# Designing a minibinder against SoxS

The target was the regulatory protein SoxS from Alphaproteobacteria.

Target sequence: MRRLNVAGALVGSALLAGLSALPTPGTAAELIMVEQPGCSWCMVWNEEIGVAYPKTDEGKRAPLRRVDITDGWPEDLDNIQRERLTPTFILLEDGEEIARLRGYPGEHFFWPLLSDMLEQLEEHRKSGS

Starting binder sequence: DEDDFEKAFMKAYKEFNEMFDEAIAAADDDDDDDEELIKQYEEFHKAFMDNYDEYKKKKKKKQ

Computed backbone of the complex, before any changes:
């Protein structure tokens, strides 16, 4: 009659993956495209680059995020200087601006300029800053 | 030299971006000031692209 083990069900559950949040971050690099409706050079970029961008190595390293300035500046980018010129491309790493390219100078120059920005990202990673 | 043009274009385009950064930082936060600077940027950008179009026409003639 009544011999209960007191250690019944232990429920621990507040399991944090308290893994110090290994930062190895995978790098949350992003390429912000600042855009707005009616922007002629934005439309040219969309046709020449944007269709393929997600499938490129560059697009996998820095996935595209579009910011339409008519919607206001995103609150999560409050630490990034606002931009009103469109298109503008801002390379971020973990929310920190690495480089910014204003305007779209055509497909021939966009890729080398983006590559220069990605090189700055790699140098930033190497310097530990 | 065609390689020289492309390198000079990229260098000038980057310098133009940097000069525009300085102009925006020096302007007041008034949206009217920014709008005039953006209009000037668009005119300079058009000039860059017109120069590139002329370069491309010369390059195609060599093909």
């Amino acid at each position: 009659m009544r011999r209960l083990n007191v250690a019944g069900a232990l429920v621990g559950s507040a399991l944090l993956a308290g893994l110090s949040a290994l930062p190895t971050p995978g790098t949350a690099a992003e390429l912000i495209m600042v855009e707005q409706p009616g922007c002629s050079w934005c439309m040219v970029w969309n046709e020449e680059i944007g269709v393929a961008y997600p499938k490129t190595d560059e697009g996998k390293r820095a996935p595209l995020r579009r910011v339409d300035i008519t919607d206001g500046w995103p609150e999560d980018l409050d630490n990034i200087q606002r931009e009103r010129l469109t298109p503008t491309f801002i390379l971020l790493e973990d929310g920190e601006e690495i480089a910014r390219l204003r305007g779209y100078p055509g497909e021939h120059f966009f890729w080398p300029l983006l590559s220069d920005m990605l090189e700055q990202l790699e140098e930033h990673r190497k310097s530990g800053s | 030299d065609e390689d020289d043009f492309e390198k000079a274009f990229m260098k000038a385009y980057k310098e133009f971006n940097e000069m525009f950064d300085e102009a925006i930082a020096a302007a007041d936060d008034d949206d009217d000031d920014d709008e005039e600077l953006i209009k000037q940027y668009e005119e300079f950008h058009k000039a860059f692209m017109d120069n590139y179009d002329e370069y491309k026409k010369k390059k195609k003639k060599k093909q």

All structures and effects on binding described here were predicted by computation, and none was measured.

## Helix 1 and the target's Leu101 to Leu113 segment

Trial 1 changed the binder's Tyr13 to His. Predicted affinity decreased sharply from that of the reference, meaning the best design so far, which was still the starting sequence. Tyr13, in helix 1, had packed against the target's Leu101, Pro105 and Leu113 and hydrogen bonded to the backbone of Arg102, Gly103 and Tyr104. Histidine kept only the Arg102 bond and the Pro105 contact. Its smaller, more polar ring probably could not fill this site.

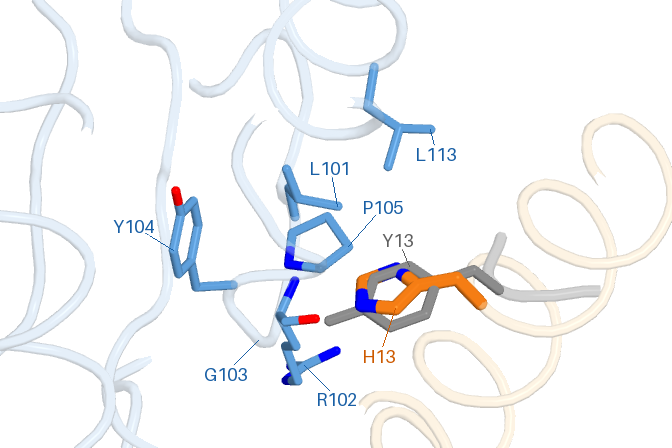
Tyr13 to His beside the target's Leu101, Pro105 and Leu113, with the old side chain in gray, the new one in orange and target residues in blue. These views use one predicted model apiece and draw its polar contacts as dashes; some don't hold up in repeat predictions, and the text doesn't count them.

Trial 2, Glu6 to Val, gave a variant predicted to bind much like the reference. Glu6, early in helix 1, had hydrogen bonded to the target's His108 and rested against both His108 and Phe109. Valine touched only Phe109, suggesting that the hydrogen bond was dispensable. Here, as with every tie, the reference was kept.

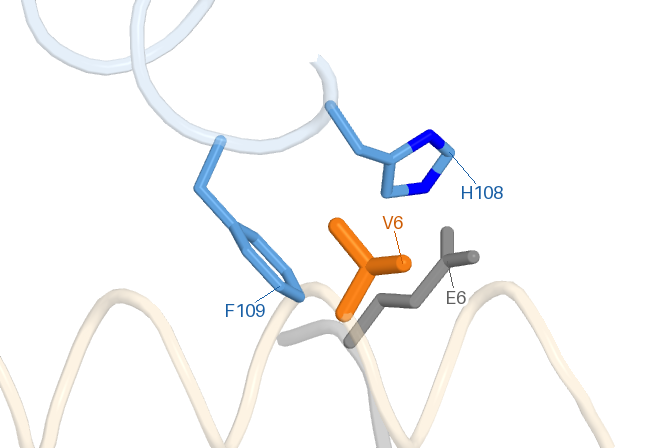
Glu6 to Val, with the target's His108 and Phe109.

Trial 3 combined Tyr13 to Arg with Met49 to Val, and modelled affinity was far lower than the reference's. The variant could not be placed reliably on the target, so its contacts were unknown. It had given up both the tyrosine ring and the helix 2 methionine that lay against the target's Trp41 and Pro105. Either loss could have been responsible.

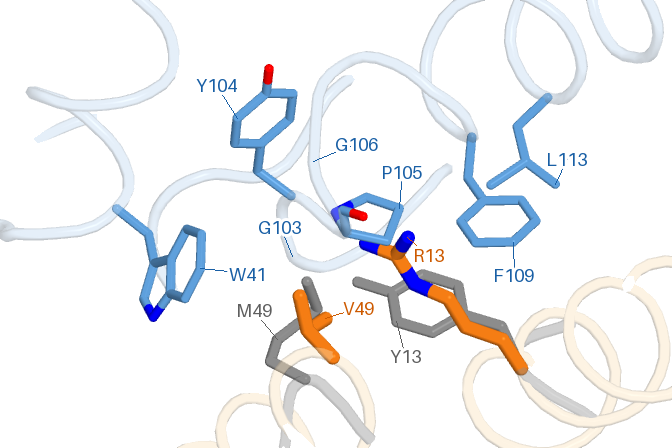
Tyr13 to Arg and Met49 to Val, laid onto the earlier design's pose near the target's Trp41, Pro105 and Leu113.

In trial 4, Tyr13 to Phe and Ile38 to Asp, expected affinity decreased. Phe13 still packed against the target's Leu101, Pro105 and Leu113, but made none of tyrosine's hydrogen bonds to the backbone. In helix 2, Asp38 exchanged isoleucine's packing on the target's Arg84 for a salt bridge. The missing hydroxyl was a plausible cause, although the change at position 38 could also have contributed.

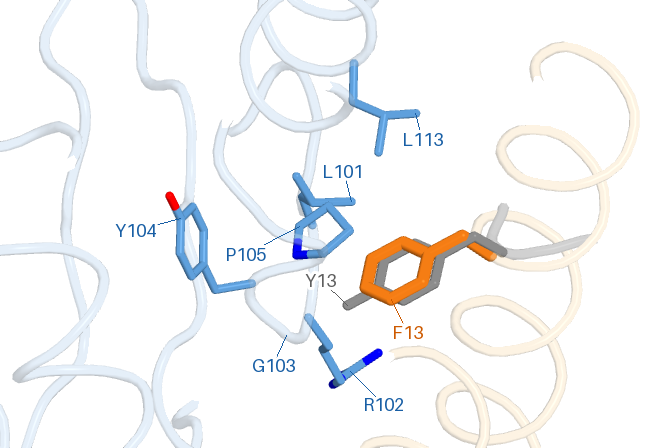
Tyr13 to Phe, with the target's Leu101 through Pro105 and Leu113.

## Around the target's Arg102, Pro105 and Arg84

Trial 5, Phe20 to Gln with His45 to Val, produced a much weaker predicted binder than the reference. No dependable binding arrangement emerged. Phe20, in helix 1, had covered the target's Leu85 and Arg102, while His45, in helix 2, had leaned on the target's Trp41 and bonded to the Tyr104 backbone. Both rings were removed together, so this trial could not separate their roles.

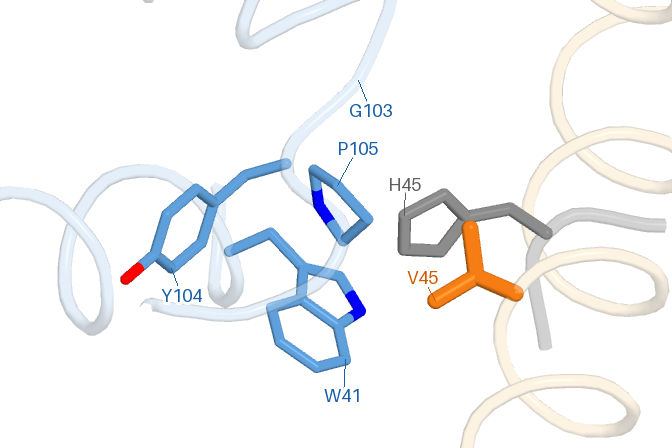
His45 to Val, with the target's Trp41, Tyr104 and Pro105.

For trial 6, Ile24 to His, computed affinity was similar to the reference's. Ile24, late in helix 1, had only grazed the target's Gln81. Histidine settled against that residue and hydrogen bonded to both Gln81 and Arg102. Such bonds at the rim of an interface often just replace bonds to water, which may explain the lack of benefit.

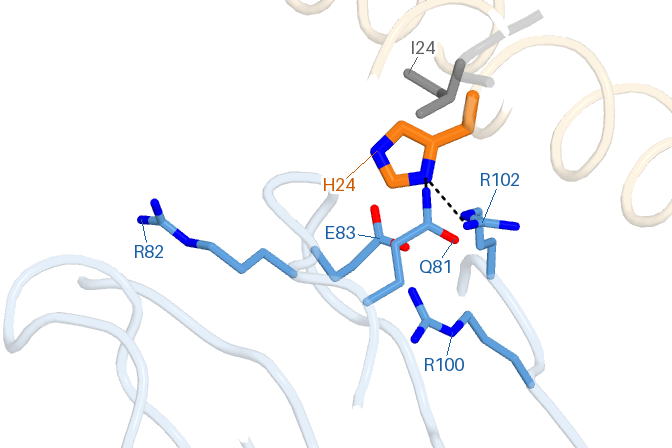
Ile24 to His, with the target's Gln81, Arg100 and Arg102.

Trial 7 paired Phe9 to Leu with Ile24 to Leu, and predicted affinity was maintained. In helix 1, Phe9 had reached the target's Pro105 and Phe109, whereas leucine reached only Phe109. Leu24 remained marginal, brushing the target's Arg102 instead of Gln81. A somewhat smaller hydrophobic side chain thus seemed adequate at position 9.

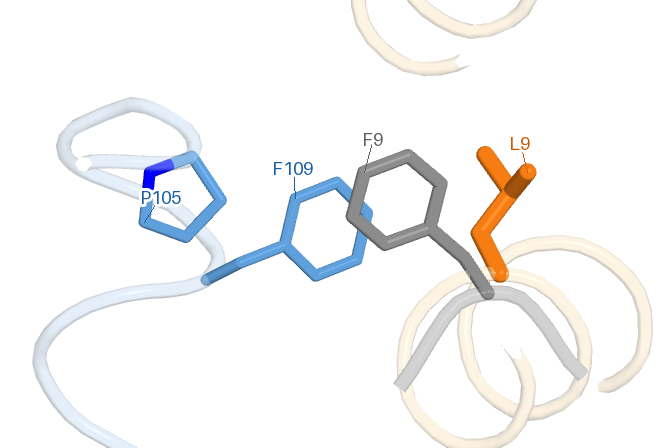
Phe9 to Leu, with the target's Pro105 and Phe109.

Trial 8, Asp21 to Glu with Glu35 to Asp, yielded a stronger predicted binder than the reference. The longer Glu21 preserved the salt bridge from helix 1 to the target's Arg102. In helix 2, Glu35 had scarcely met the target's Arg84, but Asp35 formed a salt bridge with it. Neither charge changed, so better placement of the carboxylates was the likely explanation, though neither mutation was tested alone. Both were carried forward in the new reference.

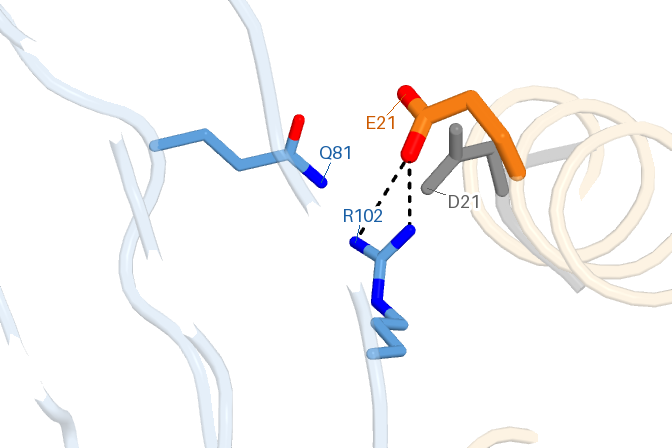
Asp21 to Glu, with the target's Gln81 and Arg102.

With Asp35 to Lys and Tyr52 to Phe, in trial 9, modelled affinity was far below the reference's. The prediction settled on no credible complex. Lysine put a positive charge where Asp35 had paired with the target's Arg84, making repulsion a reasonable suspect. Tyr52, which had rested on the target's Phe109 from late in helix 2, lost only its hydroxyl, but its share of the effect was unresolved here.

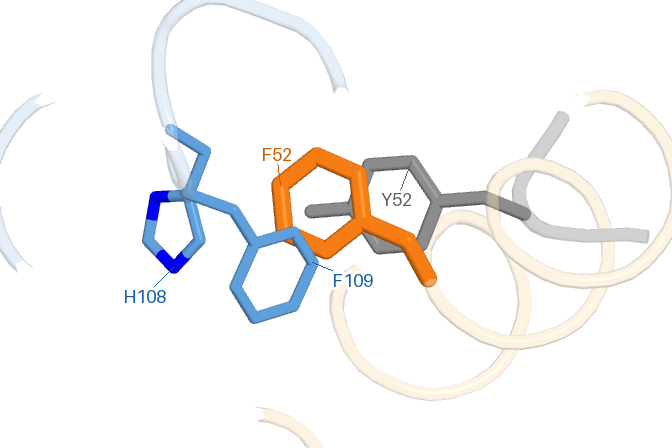
Tyr52 to Phe, with the target's His108 and Phe109.

## The two helices over the target's Arg102 to Pro105 stretch

Trial 10 changed His45 to Gln, and predicted affinity decreased greatly. Glutamine retained histidine's contact with the target's Trp41 and its hydrogen bond to the Tyr104 backbone, but no longer packed against Tyr104. That modest difference did not fully explain so large a drop. The fit of the compact, rigid imidazole ring may have mattered as well as its hydrogen bond.

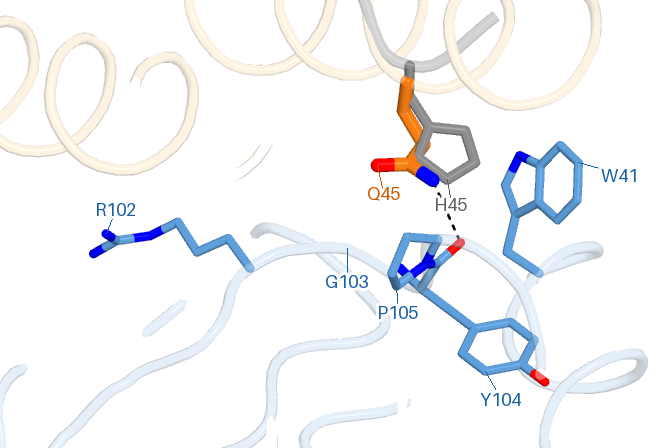
His45 to Gln, with the target's Trp41, Tyr104 and Pro105.

In trial 11, Tyr41 to Phe made the design a stronger binder than the reference in the prediction. This helix 2 ring stayed on the target's Leu85, Arg102 and Gly103 while giving up its hydrogen bond to the Arg102 backbone. The binder's Ile38 gained contact with Leu85, and its Tyr13 lost the bond to Tyr104. Burying a hydroxyl costs hydration, and perhaps this one had not repaid that cost. The Phe41 variant became the reference.

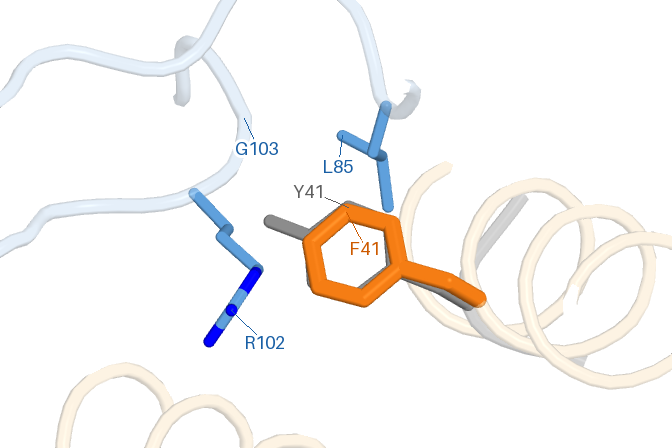
Tyr41 to Phe, with the target's Leu85, Arg102 and Gly103.

Trial 12 combined Tyr13 to Ala with Met49 to Gln, and expected affinity was far lower than the reference's. The variant found no convincing position on the target. Alanine removed the ring and hydroxyl of Tyr13, while glutamine put a polar amide where methionine had met the target's Trp41 and Pro105. The result agreed with the earlier sensitivity of position 13, but left the importance of Met49 uncertain.

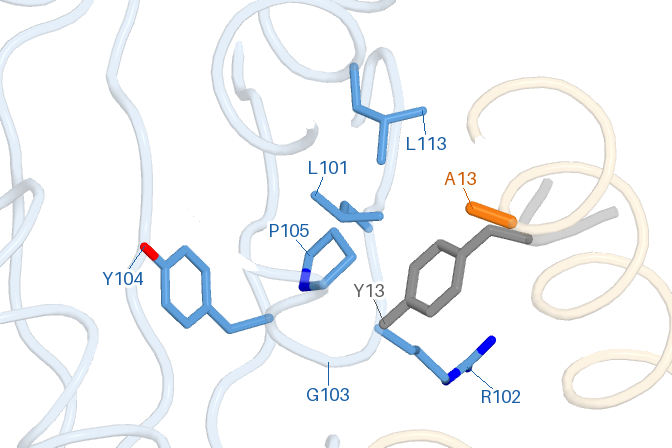
Tyr13 to Ala, with the target's Leu101, Pro105 and Leu113.

In trial 13, Phe20 to Gln on its own, computed affinity decreased. Glutamine hydrogen bonded to the target's Arg102 but lost phenylalanine's packing against that residue and Leu85. The salt bridge from the binder's neighboring Glu21 also disappeared. A broad nonpolar ring apparently suited this surface better than an amide did. The drop was smaller than in trial 5, hinting that His45 to Val had added to that loss, although the references differed.

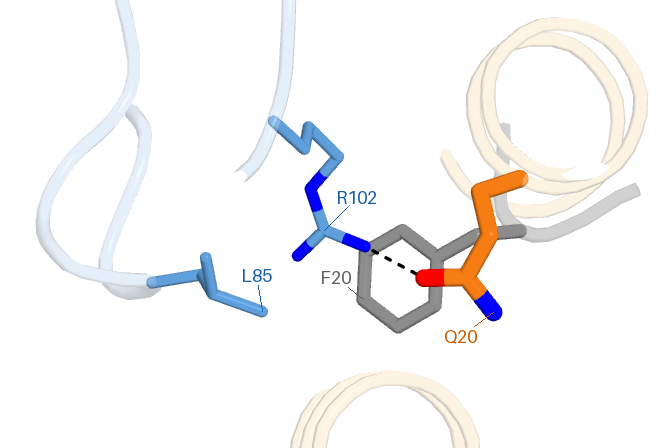
Phe20 to Gln, with the target's Leu85 and Arg102.

## Around the target's Phe109 and Leu113

Trial 14, Lys14 to Tyr with Ile24 to Ser, gave a weaker predicted binder than the reference. From helix 1, Lys14 had laid its hydrocarbon chain on the target's Leu113 and paired its charge with Asp116. Tyrosine made no lasting contact with the target, and Ser24 remained peripheral. Since position 24 had tolerated other substitutions, losing the lysine was the likelier cause.

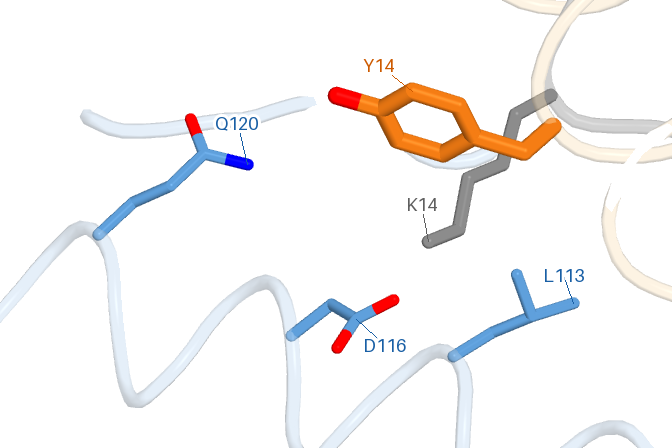
Lys14 to Tyr, with the target's Leu113, Asp116 and Gln120.

For trial 15, Tyr52 to Phe alone, modelled affinity was close to the reference's. Phenylalanine stayed on the target's Phe109 and also touched His108, so the hydroxyl appeared unnecessary. The mutation was not kept, but it pointed to the charge reversal at position 35 as the probable source of the loss in trial 9.

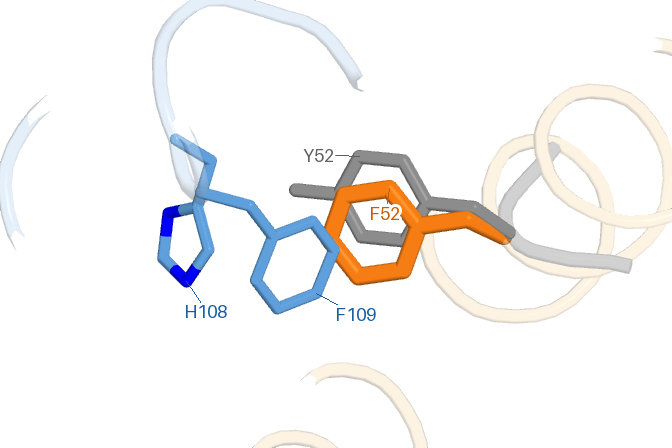
Tyr52 to Phe, beside the target's His108 and Phe109.

Trial 16 paired Phe9 to Val with His45 to Phe, and predicted affinity decreased steeply. Val9 touched only the target's Phe109, as the tolerated leucine had. Phe45 packed against the target's Trp41, Tyr104 and Pro105, but could not hydrogen bond to the Tyr104 backbone. Taken with the glutamine result, this suggested that position 45 needed both a ring and a polar group, although the small valine may have contributed.

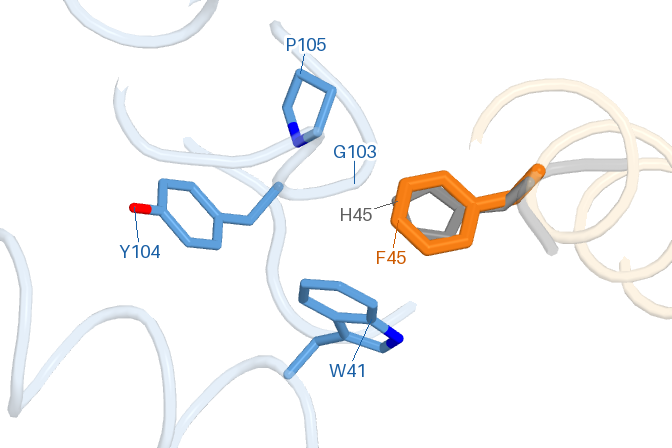
His45 to Phe, with the target's Trp41, Tyr104 and Pro105.

Trial 17, Met10 to Phe, left the design no different from the reference in predicted binding. Methionine, in helix 1, had already covered the target's Phe109, Pro112 and Leu113. Phenylalanine covered the same residues and extended to Asp116. Either hydrophobic side chain seemed sufficient for this patch, and Met10 was retained.

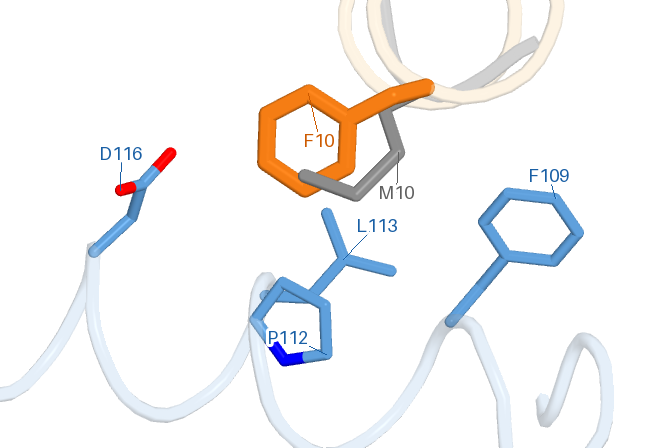
Met10 to Phe, with the target's Phe109, Pro112, Leu113 and Asp116.

With Glu2 to Phe and Asp34 to Glu, in trial 18, computed affinity was higher than the reference's. Glu2, in the binder's N-terminal loop, had made no persistent contact, whereas Phe2 packed against the target's His108, Phe109 and Pro112. In helix 2, Asp34 had by then only skimmed the target's Arg84, and the longer Glu34 formed a salt bridge with it. The binder's Phe48 also came onto the target's Pro105 and Phe109, while its Glu6 left Phe109 and its Phe9 left Pro105. Either mutation could have supplied the gain, and both were kept.

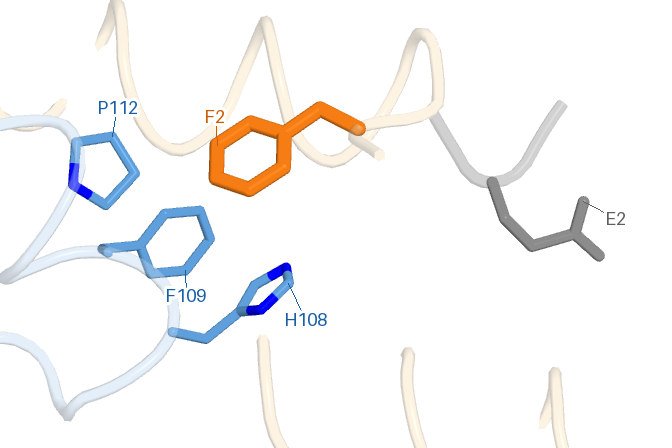
Glu2 to Phe near the target's His108, Phe109 and Pro112, with the old binder laid onto the new pose.

## The interface as a whole

The trial 18 variant was the best design overall, with a confidently modelled interface and far better predicted binding than the starting sequence. It carried Glu2 to Phe, Asp21 to Glu, Asp34 to Glu, Glu35 to Asp and Tyr41 to Phe.

Final binder sequence: DFDDFEKAFMKAYKEFNEMFEEAIAAADDDDDDEDELIKQFEEFHKAFMDNYDEYKKKKKKKQ

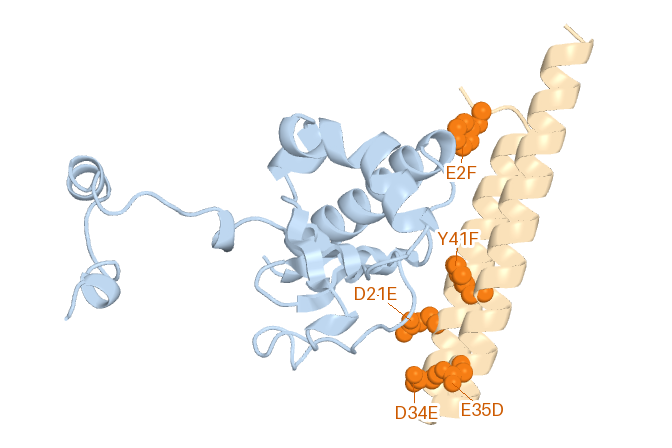
The whole final complex, with the target in pale blue, the binder in pale orange and side chains that differ from the start as orange spheres.

At the center of the interface, the predictions favored rings that both packed and hydrogen bonded to the target's backbone: the binder's Tyr13 near Arg102 and Gly103, and its His45 at Tyr104. Every variant that replaced either fared worse. Over the target's Leu85 and Arg102, they favored phenylalanine at binder positions 20 and 41.

The patch around the target's Phe109 was more permissive. It accepted Phe or Leu at binder position 9, Met or Phe at 10, and Tyr or Phe at 52, and the best design added Phe2 there. Binder positions 6 and 24 showed little preference among the residues tried.

Around this core, the predictions favored complementary charges: the binder's Glu21 facing Arg102, its Glu34 and Asp35 facing Arg84, and its Lys14 facing Asp116. They argued against replacing Tyr13 or His45, making position 20 polar and, less directly, removing Lys14 or placing a positive charge opposite the target's Arg84.